Shaping a nanobody for a bacterial response regulator receiver protein

How can a binder cover a surface where oily side chains lie among polar and charged ones? That is the chemical problem at this site on a bacterial response regulator receiver protein, where helices and loops present leucine and proline close to serine, glutamine, arginine and acidic residues. Burying nonpolar surface generally helps binding, but any polar group buried with it needs a partner to replace the water it loses.

Target sequence: MPKFPLKRVMYIEDEPDIRSIVQIALEKIGGLTVTTCGSGRETIGLALDFNPDLILLDVMMPDMDGFAVLQAIRSLPQLVNVPVVFVTAKTQSHEIDQYKEEGISDIITKPFDPVALPKIINDIWEKIYE

Starting nanobody sequence: QVQLQESGGGLVQAGGSLRLSCAASGRTSSIISTGWFRQAPGTEREFVAAIIWSDDTTYYADSVKGRFTISIDKAKNTVYLQMNSLKPEDTAVYYCAAAAALGRRYYATYWGQGTQVTVSS

This is the structural model for those sequences.
């Protein structure tokens, strides 16, 4: 089945207050089905159970390198084609270019307005599947 | 390219066991992982279990934990799914799939044709 429209979003973020705010915004404003994960270690198991359409991945987690999480996602048949969007405070163009060389679908910069986030990710989703 | 062939499906009573095989051929050195998936009529295909070829790390769907075991014989390029304590809800076509590396940052997914498992009450 095509993945249009976007329904299932997984957000990987170690800060619990940010996880809660984003989950509420994506569910209540975006109408999406959302799960969140605070640990790189638990990401793969949760992603396999949840079967996301899109993964938002904070690359600045202290427990696990976001690129290592990306590689683990790419190593499994269920997850290898799931679009991954990095969430980062880094804004320099060479850093953004380096991230895109790793095969991610797009980048969201911090800080972001949680109220605007559902529209941001729907716009990204439409670009992936144009 | 990688070709996958499932075998071992059939009819079994509830509480019984089956072992499925997924034999890989072609460019098998490119395979990173193999997973099992299932689809019953009128439902979406769902994840069952997966194994990473390099280190034998395994993953299981909650619905099969403790009943199913995934394993690999790397010499035969074959992944197995041992299914114990089968329930009528396990009735489905079972598919294996492999994730393969085609180069740096390039991956492909290959699917088998499926094997029917039917669990009677």
């Amino acid at each position: 089945m095509p993945k249009f429209p976007l329904k299932r979003v997984m957000y990987i973020e170690d800060e619990p207050d940010i996880r809660s705010i984003v989950q509420i915004a994506l569910e209540k404003i975006g109408g999406l089905t959302v799960t969140t994960c605070g640990s790189g270690r638990e990401t793969i198991g949760l992603a396999l159970d949840f079967n996301p359409d899109l993964i938002l991945l904070d690359v600045m987690m202290p427990d696990m390198d976001g690129f290592a999480v990306l590689q683990a996602i790419r190593s499994l048949p269920q997850l290898v084609n799931v679009p991954v969007v990095f969430v980062t405070a880094k804004t320099q163009s060479h850093e953004i270019d380096q991230y895109k060389e790793e095969g991610i679908s797009d980048i969201i910069t911090k800080p972001f307005d949680p109220v605007a986030l559902p529209k941001i990710i729907n716009d990204i989703w439409e670009k992936i599947y144009e | 390219q990688v070709q996958l062939q499932e075998s071992g499906g059939g009819l079994v009573q509830a509480g019984g066991s089956l072992r499925l095989s997924c034999a890989a051929s072609g460019r098998t050195s490119s395979i990173i992982s193999t997973g099992w998936f299932r689809q019953a009529p009128g439902t979406e295909r769902e994840f069952v279990a997966a194994i990473i070829w390099s280190d034998d790390t395994t993953y299981y769907a909650d619905s099969v934990k403790g009943r199913f075991t995934i394993s690999i014989d790397k010499a035969k390029n074959t992944v197995y799914l041992q299914m114990n304590s089968l329930k009528p809800e396990d009735t489905a076509v079972y598919y294996c799939a492999a994730a393969a590396a085609l180069g740096r940052r390039y991956y492909a997914t290959y699917w088998g044709q499926g094997t029917q498992v039917t669990v009677s009450s």

Every structure here is computed, and every effect reflects a model's score for the interface rather than a measurement. Residues are numbered sequentially along each chain, without an antibody numbering scheme. Each mutant carries one substitution in the nanobody and is compared with the incumbent, the best design up to that point.

1. What does R105E do in CDR3? Prediction: The mutant is less likely to bind, by the model. The nanobody's Arg105 lies against target Glu102 and forms a salt bridge with it. Glutamate reverses the charge, probably turning attraction into repulsion, and the model finds no reliable placement for the mutant. Arg105 stays.

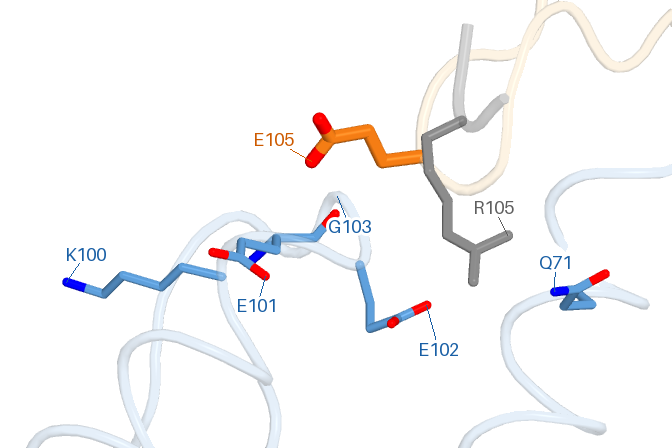
R105E near target Glu101 and Glu102, with the old side chain in gray, the new one in orange and target residues in blue. Each close-up shows one of several predicted models, with close polar atoms joined by dashes; the text counts only contacts that most of the models share.

2. How does S33T fare in CDR1? Prediction: It gives a poorer predicted binder, and the starting design remains the incumbent. The nanobody's Ser33 hydrogen-bonds to the backbone of target Ser75. Threonine keeps the hydroxyl and adds a methyl group, yet the modelled complex becomes uncertain. The contacts do not explain why.

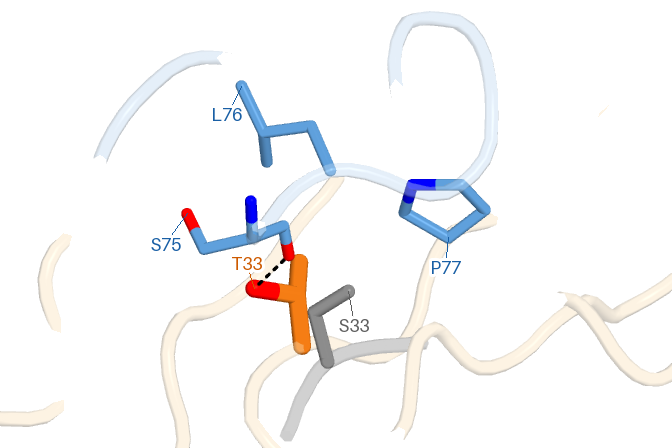
S33T with target Ser75, Leu76 and Pro77.

3. What follows from T109Y in CDR3? Prediction: The mutant is inferior by the score. The nanobody's Thr109 only grazes target Pro77, Val80 and Asn81. Tyrosine offers a broad ring for contact, but no dependable binding arrangement emerges, perhaps because the ring needs more room than this loop allows. Thr109 stays.

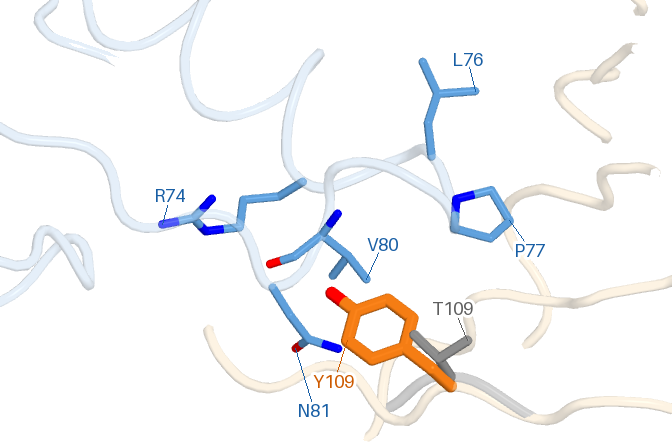
T109Y overlaid on the incumbent's pose, near target Pro77, Val80 and Asn81.

4. What about T109H at the same position? Prediction: This substitution is computed to be unfavorable and is dropped. Histidine is smaller than tyrosine and can donate or accept hydrogen bonds, but it still puts a rigid ring where threonine brushes the target's Pro77 loop. The model cannot settle on a complex, which again suggests crowding.

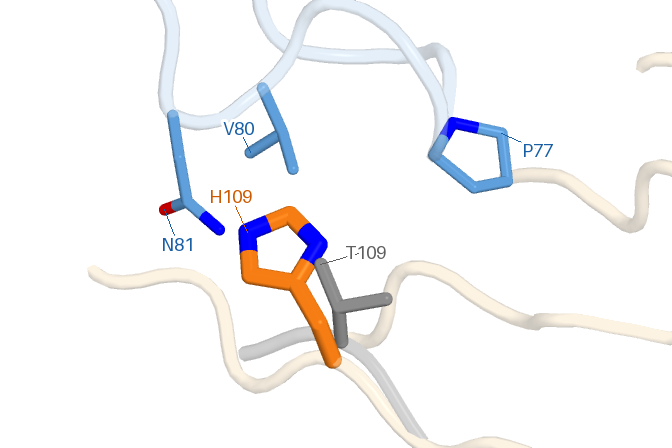
T109H overlaid on the incumbent's pose, beside target Pro77, Val80 and Asn81.

5. And how does T109S fare? Prediction: The mutant is a better predicted binder and becomes the incumbent. Serine lacks threonine's methyl group, yet the nanobody's Ser109 rests against target Pro77, where Thr109 makes only glancing contact. The smaller residue may let the surfaces seat more closely here. The gain comes even though nanobody Phe47 loses its contact with target Gln78.

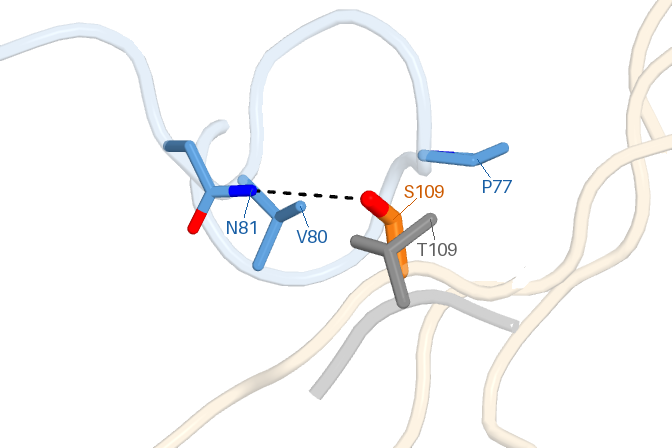
T109S with target Pro77, Val80 and Asn81.

6. What does G35M do in CDR1? Prediction: It makes the nanobody far less likely to bind, by the model. The nanobody's Gly35 lies just within reach of target Pro77, and with methionine there the complex has no trustworthy geometry. A long side chain may fill the space the proline needs, or disturb the nanobody's own packing. Gly35 is retained.

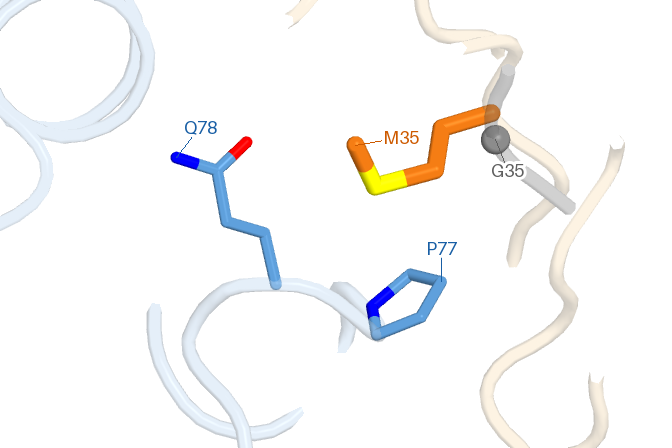
G35M beside target Pro77 and Gln78.

7. What is the effect of I52T in CDR2? Prediction: The mutant is inferior by the score, so Ile52 stays. That nanobody residue makes a nonpolar contact with target Leu76, whereas Thr52 keeps no consistent contact with the target. The shorter, more polar side chain probably covers the leucine less well.

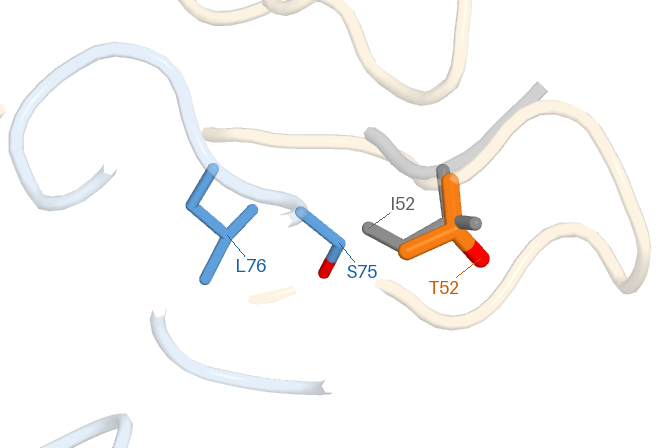
I52T near target Ser75 and Leu76.

8. How does S33T fare on the incumbent that carries Ser109? Prediction: The mutant is a far better predicted binder and takes over as incumbent. The nanobody's Thr33 keeps serine's hydrogen bond to the target Ser75 backbone and adds contact with Pro77, plausibly through its methyl group. Elsewhere, nanobody Glu44 gains salt bridges to target Lys7 and Arg8, and nanobody Tyr59 meets target Gly45. Nanobody Phe37 and Ile52 lose contact with target Pro77 and Leu76, respectively.

The only sequence difference from mutant 2 is at position 109, so the predicted value of Thr33 depends on that background. Both positions touch Pro77, and removing a methyl on one side may let the interface accept one on the other.

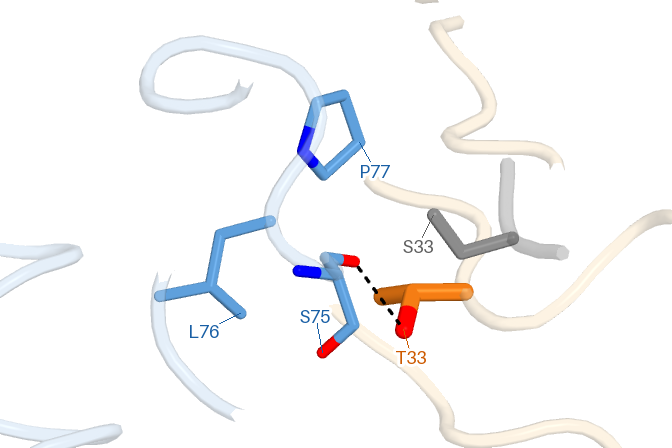
S33T in the Ser109 background, with target Ser75, Leu76 and Pro77.

9. What follows from T33D? Prediction: The substitution is computed to be strongly unfavorable, and Thr33 stays. The nanobody's threonine both hydrogen-bonds to the target Ser75 backbone and touches Pro77. Charged aspartate cannot donate a hydrogen bond from its side chain and is costly to bury beside a proline, which may be why the model no longer places the nanobody reliably.

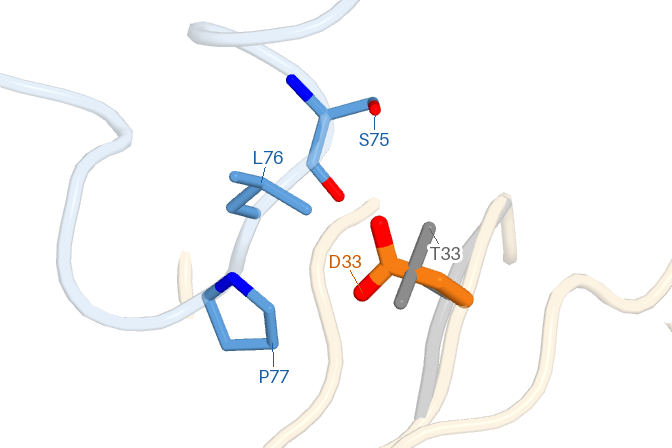
T33D overlaid on the incumbent's pose, with target Ser75, Leu76 and Pro77.

10. What does R105K do in CDR3? Prediction: It yields a poorer predicted binder and is not kept. In this incumbent, nanobody Arg105 lies against target Glu101 and Glu102, hydrogen-bonding to the backbone of the first and forming a salt bridge with the second. Lys105 only skims the pair, and nanobody Tyr59 loses contact with target Gly45. Positive charge alone seems insufficient, since lysine lacks the reach and the broad hydrogen-bonding tip of arginine.

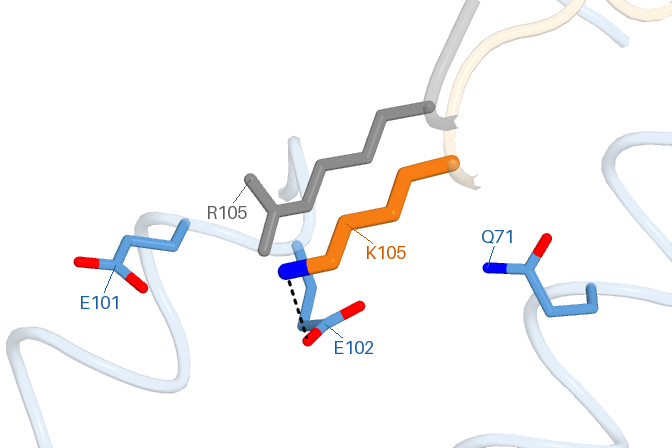
R105K with target Gln71, Glu101 and Glu102.

11. How does S109V fare? Prediction: The mutant is far inferior by the score, and Ser109 stays. That nanobody serine now sits against both Pro77 and Val80 of the target. Valine might seem to suit such nonpolar neighbors, but its predicted complex is unreliable. It restores a threonine-like branch and removes the hydroxyl, and either change could contribute.

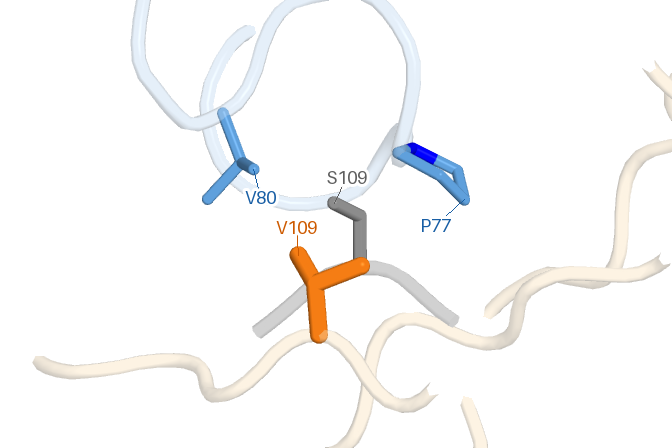
S109V beside target Pro77 and Val80.

12. What is the effect of A101R in CDR3? Prediction: The mutant is more likely to bind, by the model, and becomes the incumbent. The nanobody's Ala101 has no persistent target contact, while the longer Arg101 just reaches target Gln71. Added positive charge may suit a surface that carries Glu101 and Glu102, but no new salt bridge appears, and so light a contact does not fully explain the gain.

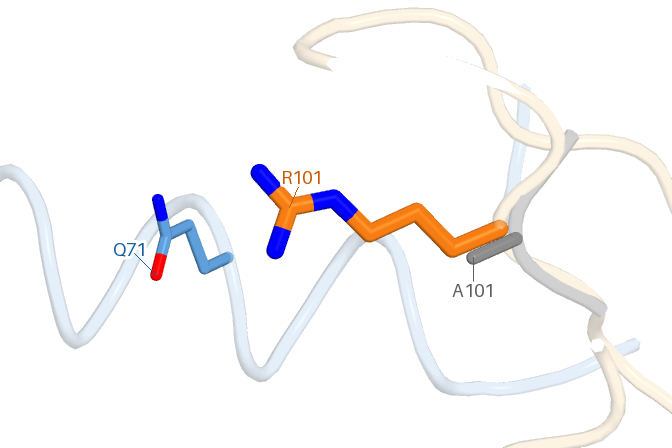
A101R near target Gln71.

13. What does S109Y do on this incumbent? Prediction: The mutant is a much poorer predicted binder and is set aside. Replacing the nanobody's Ser109, which nestles against target Pro77 and Val80, leaves the model without a convincing complex. Tyrosine also has a hydroxyl, but carries it on a long ring, so bulk is the likely problem, as in mutant 3.

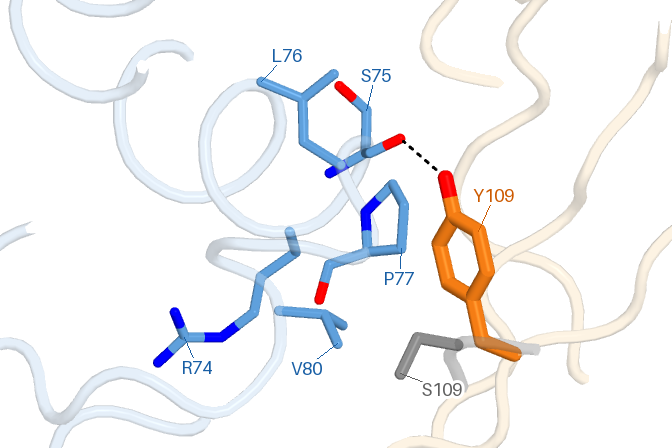
S109Y overlaid on the incumbent's pose, near target Arg74, Pro77 and Val80.

14. What follows from Y107D in CDR3? Prediction: This change is computed to be highly unfavorable, so Tyr107 stays. The nanobody's tyrosine lies against target Arg74, and aromatic rings generally make good partners for arginine. Aspartate offers an opposite charge, but the nanobody's placement becomes uncertain. The ring's surface and reach appear to matter more than a possible salt bridge.

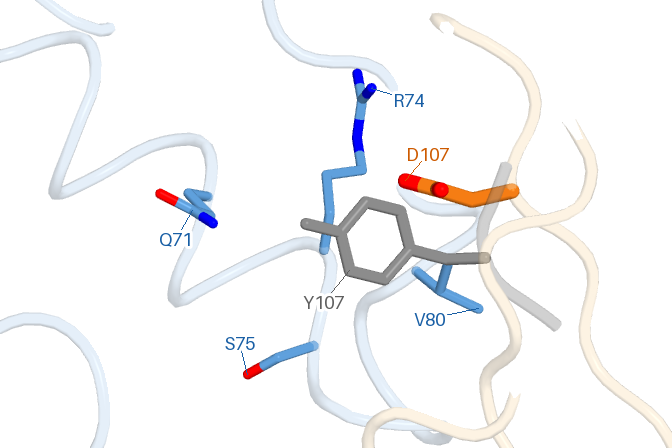
Y107D with target Gln71, Arg74, Ser75 and Val80.

15. How does S109L fare? Prediction: The mutant is far less likely to bind, by the model, and the incumbent stands. Leucine replaces the nanobody serine's compact contact against target Pro77 and Val80 with a larger, oily group, and no well-defined complex results. Together with the other substitutions here, this points to limited room.

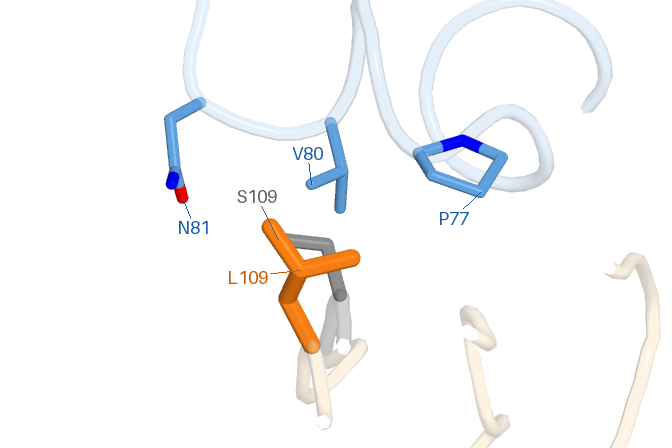
S109L overlaid on the incumbent's pose, beside target Pro77, Val80 and Asn81.

The best design overall is mutant 12, which carries T109S, S33T and A101R. It is a far better predicted binder than the starting nanobody, and the model is confident in its interface.

Final nanobody sequence: QVQLQESGGGLVQAGGSLRLSCAASGRTSSIITTGWFRQAPGTEREFVAAIIWSDDTTYYADSVKGRFTISIDKAKNTVYLQMNSLKPEDTAVYYCAAAARLGRRYYASYWGQGTQVTVSS

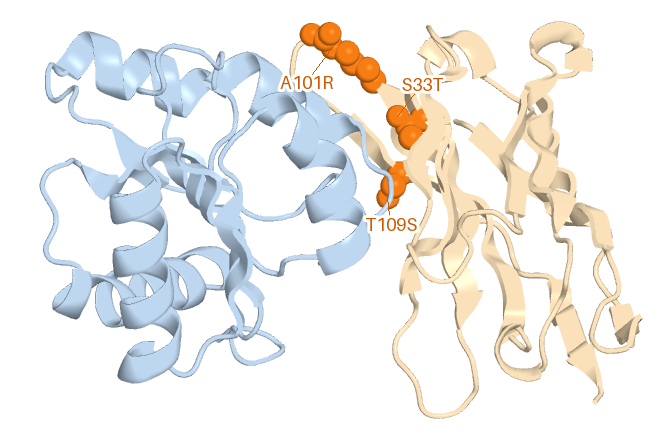
The whole final complex, with the target in pale blue, the nanobody in pale orange and side chains that differ from the start as orange spheres.

What does this target want from a binder? The predictions favor a close fit around its Ser75–Val80 stretch, with small nanobody residues gathered at Pro77: Thr33, Ala97, Ala99 and Ser109. Position 33 does best with threonine, which offers a hydrogen bond to the target backbone and a little nonpolar surface, but only once position 109 is serine. Position 35 favors glycine over methionine.

Farther out, the predictions favor nanobody Arg105 against target Glu101 and Glu102, aromatic Tyr107 against target Arg74, and arginine at nanobody position 101. Isoleucine is preferred to threonine at 52, though that comparison precedes the loss of its contact with target Leu76. Other modelled contacts go untested: nanobody Phe47 and Tyr59 cover target Leu48, Phe37 and Trp111 meet target Gln78, and Glu44 pairs with target Arg8. Nanobody Asp62 also remains near the like charge of target Asp49.

The predictions argue against anything larger than serine at nanobody position 109, acidic residues at 33, 105 or 107, and lysine as a stand-in for Arg105. They also favor retesting a rejected substitution once another residue touching the same part of the target has changed.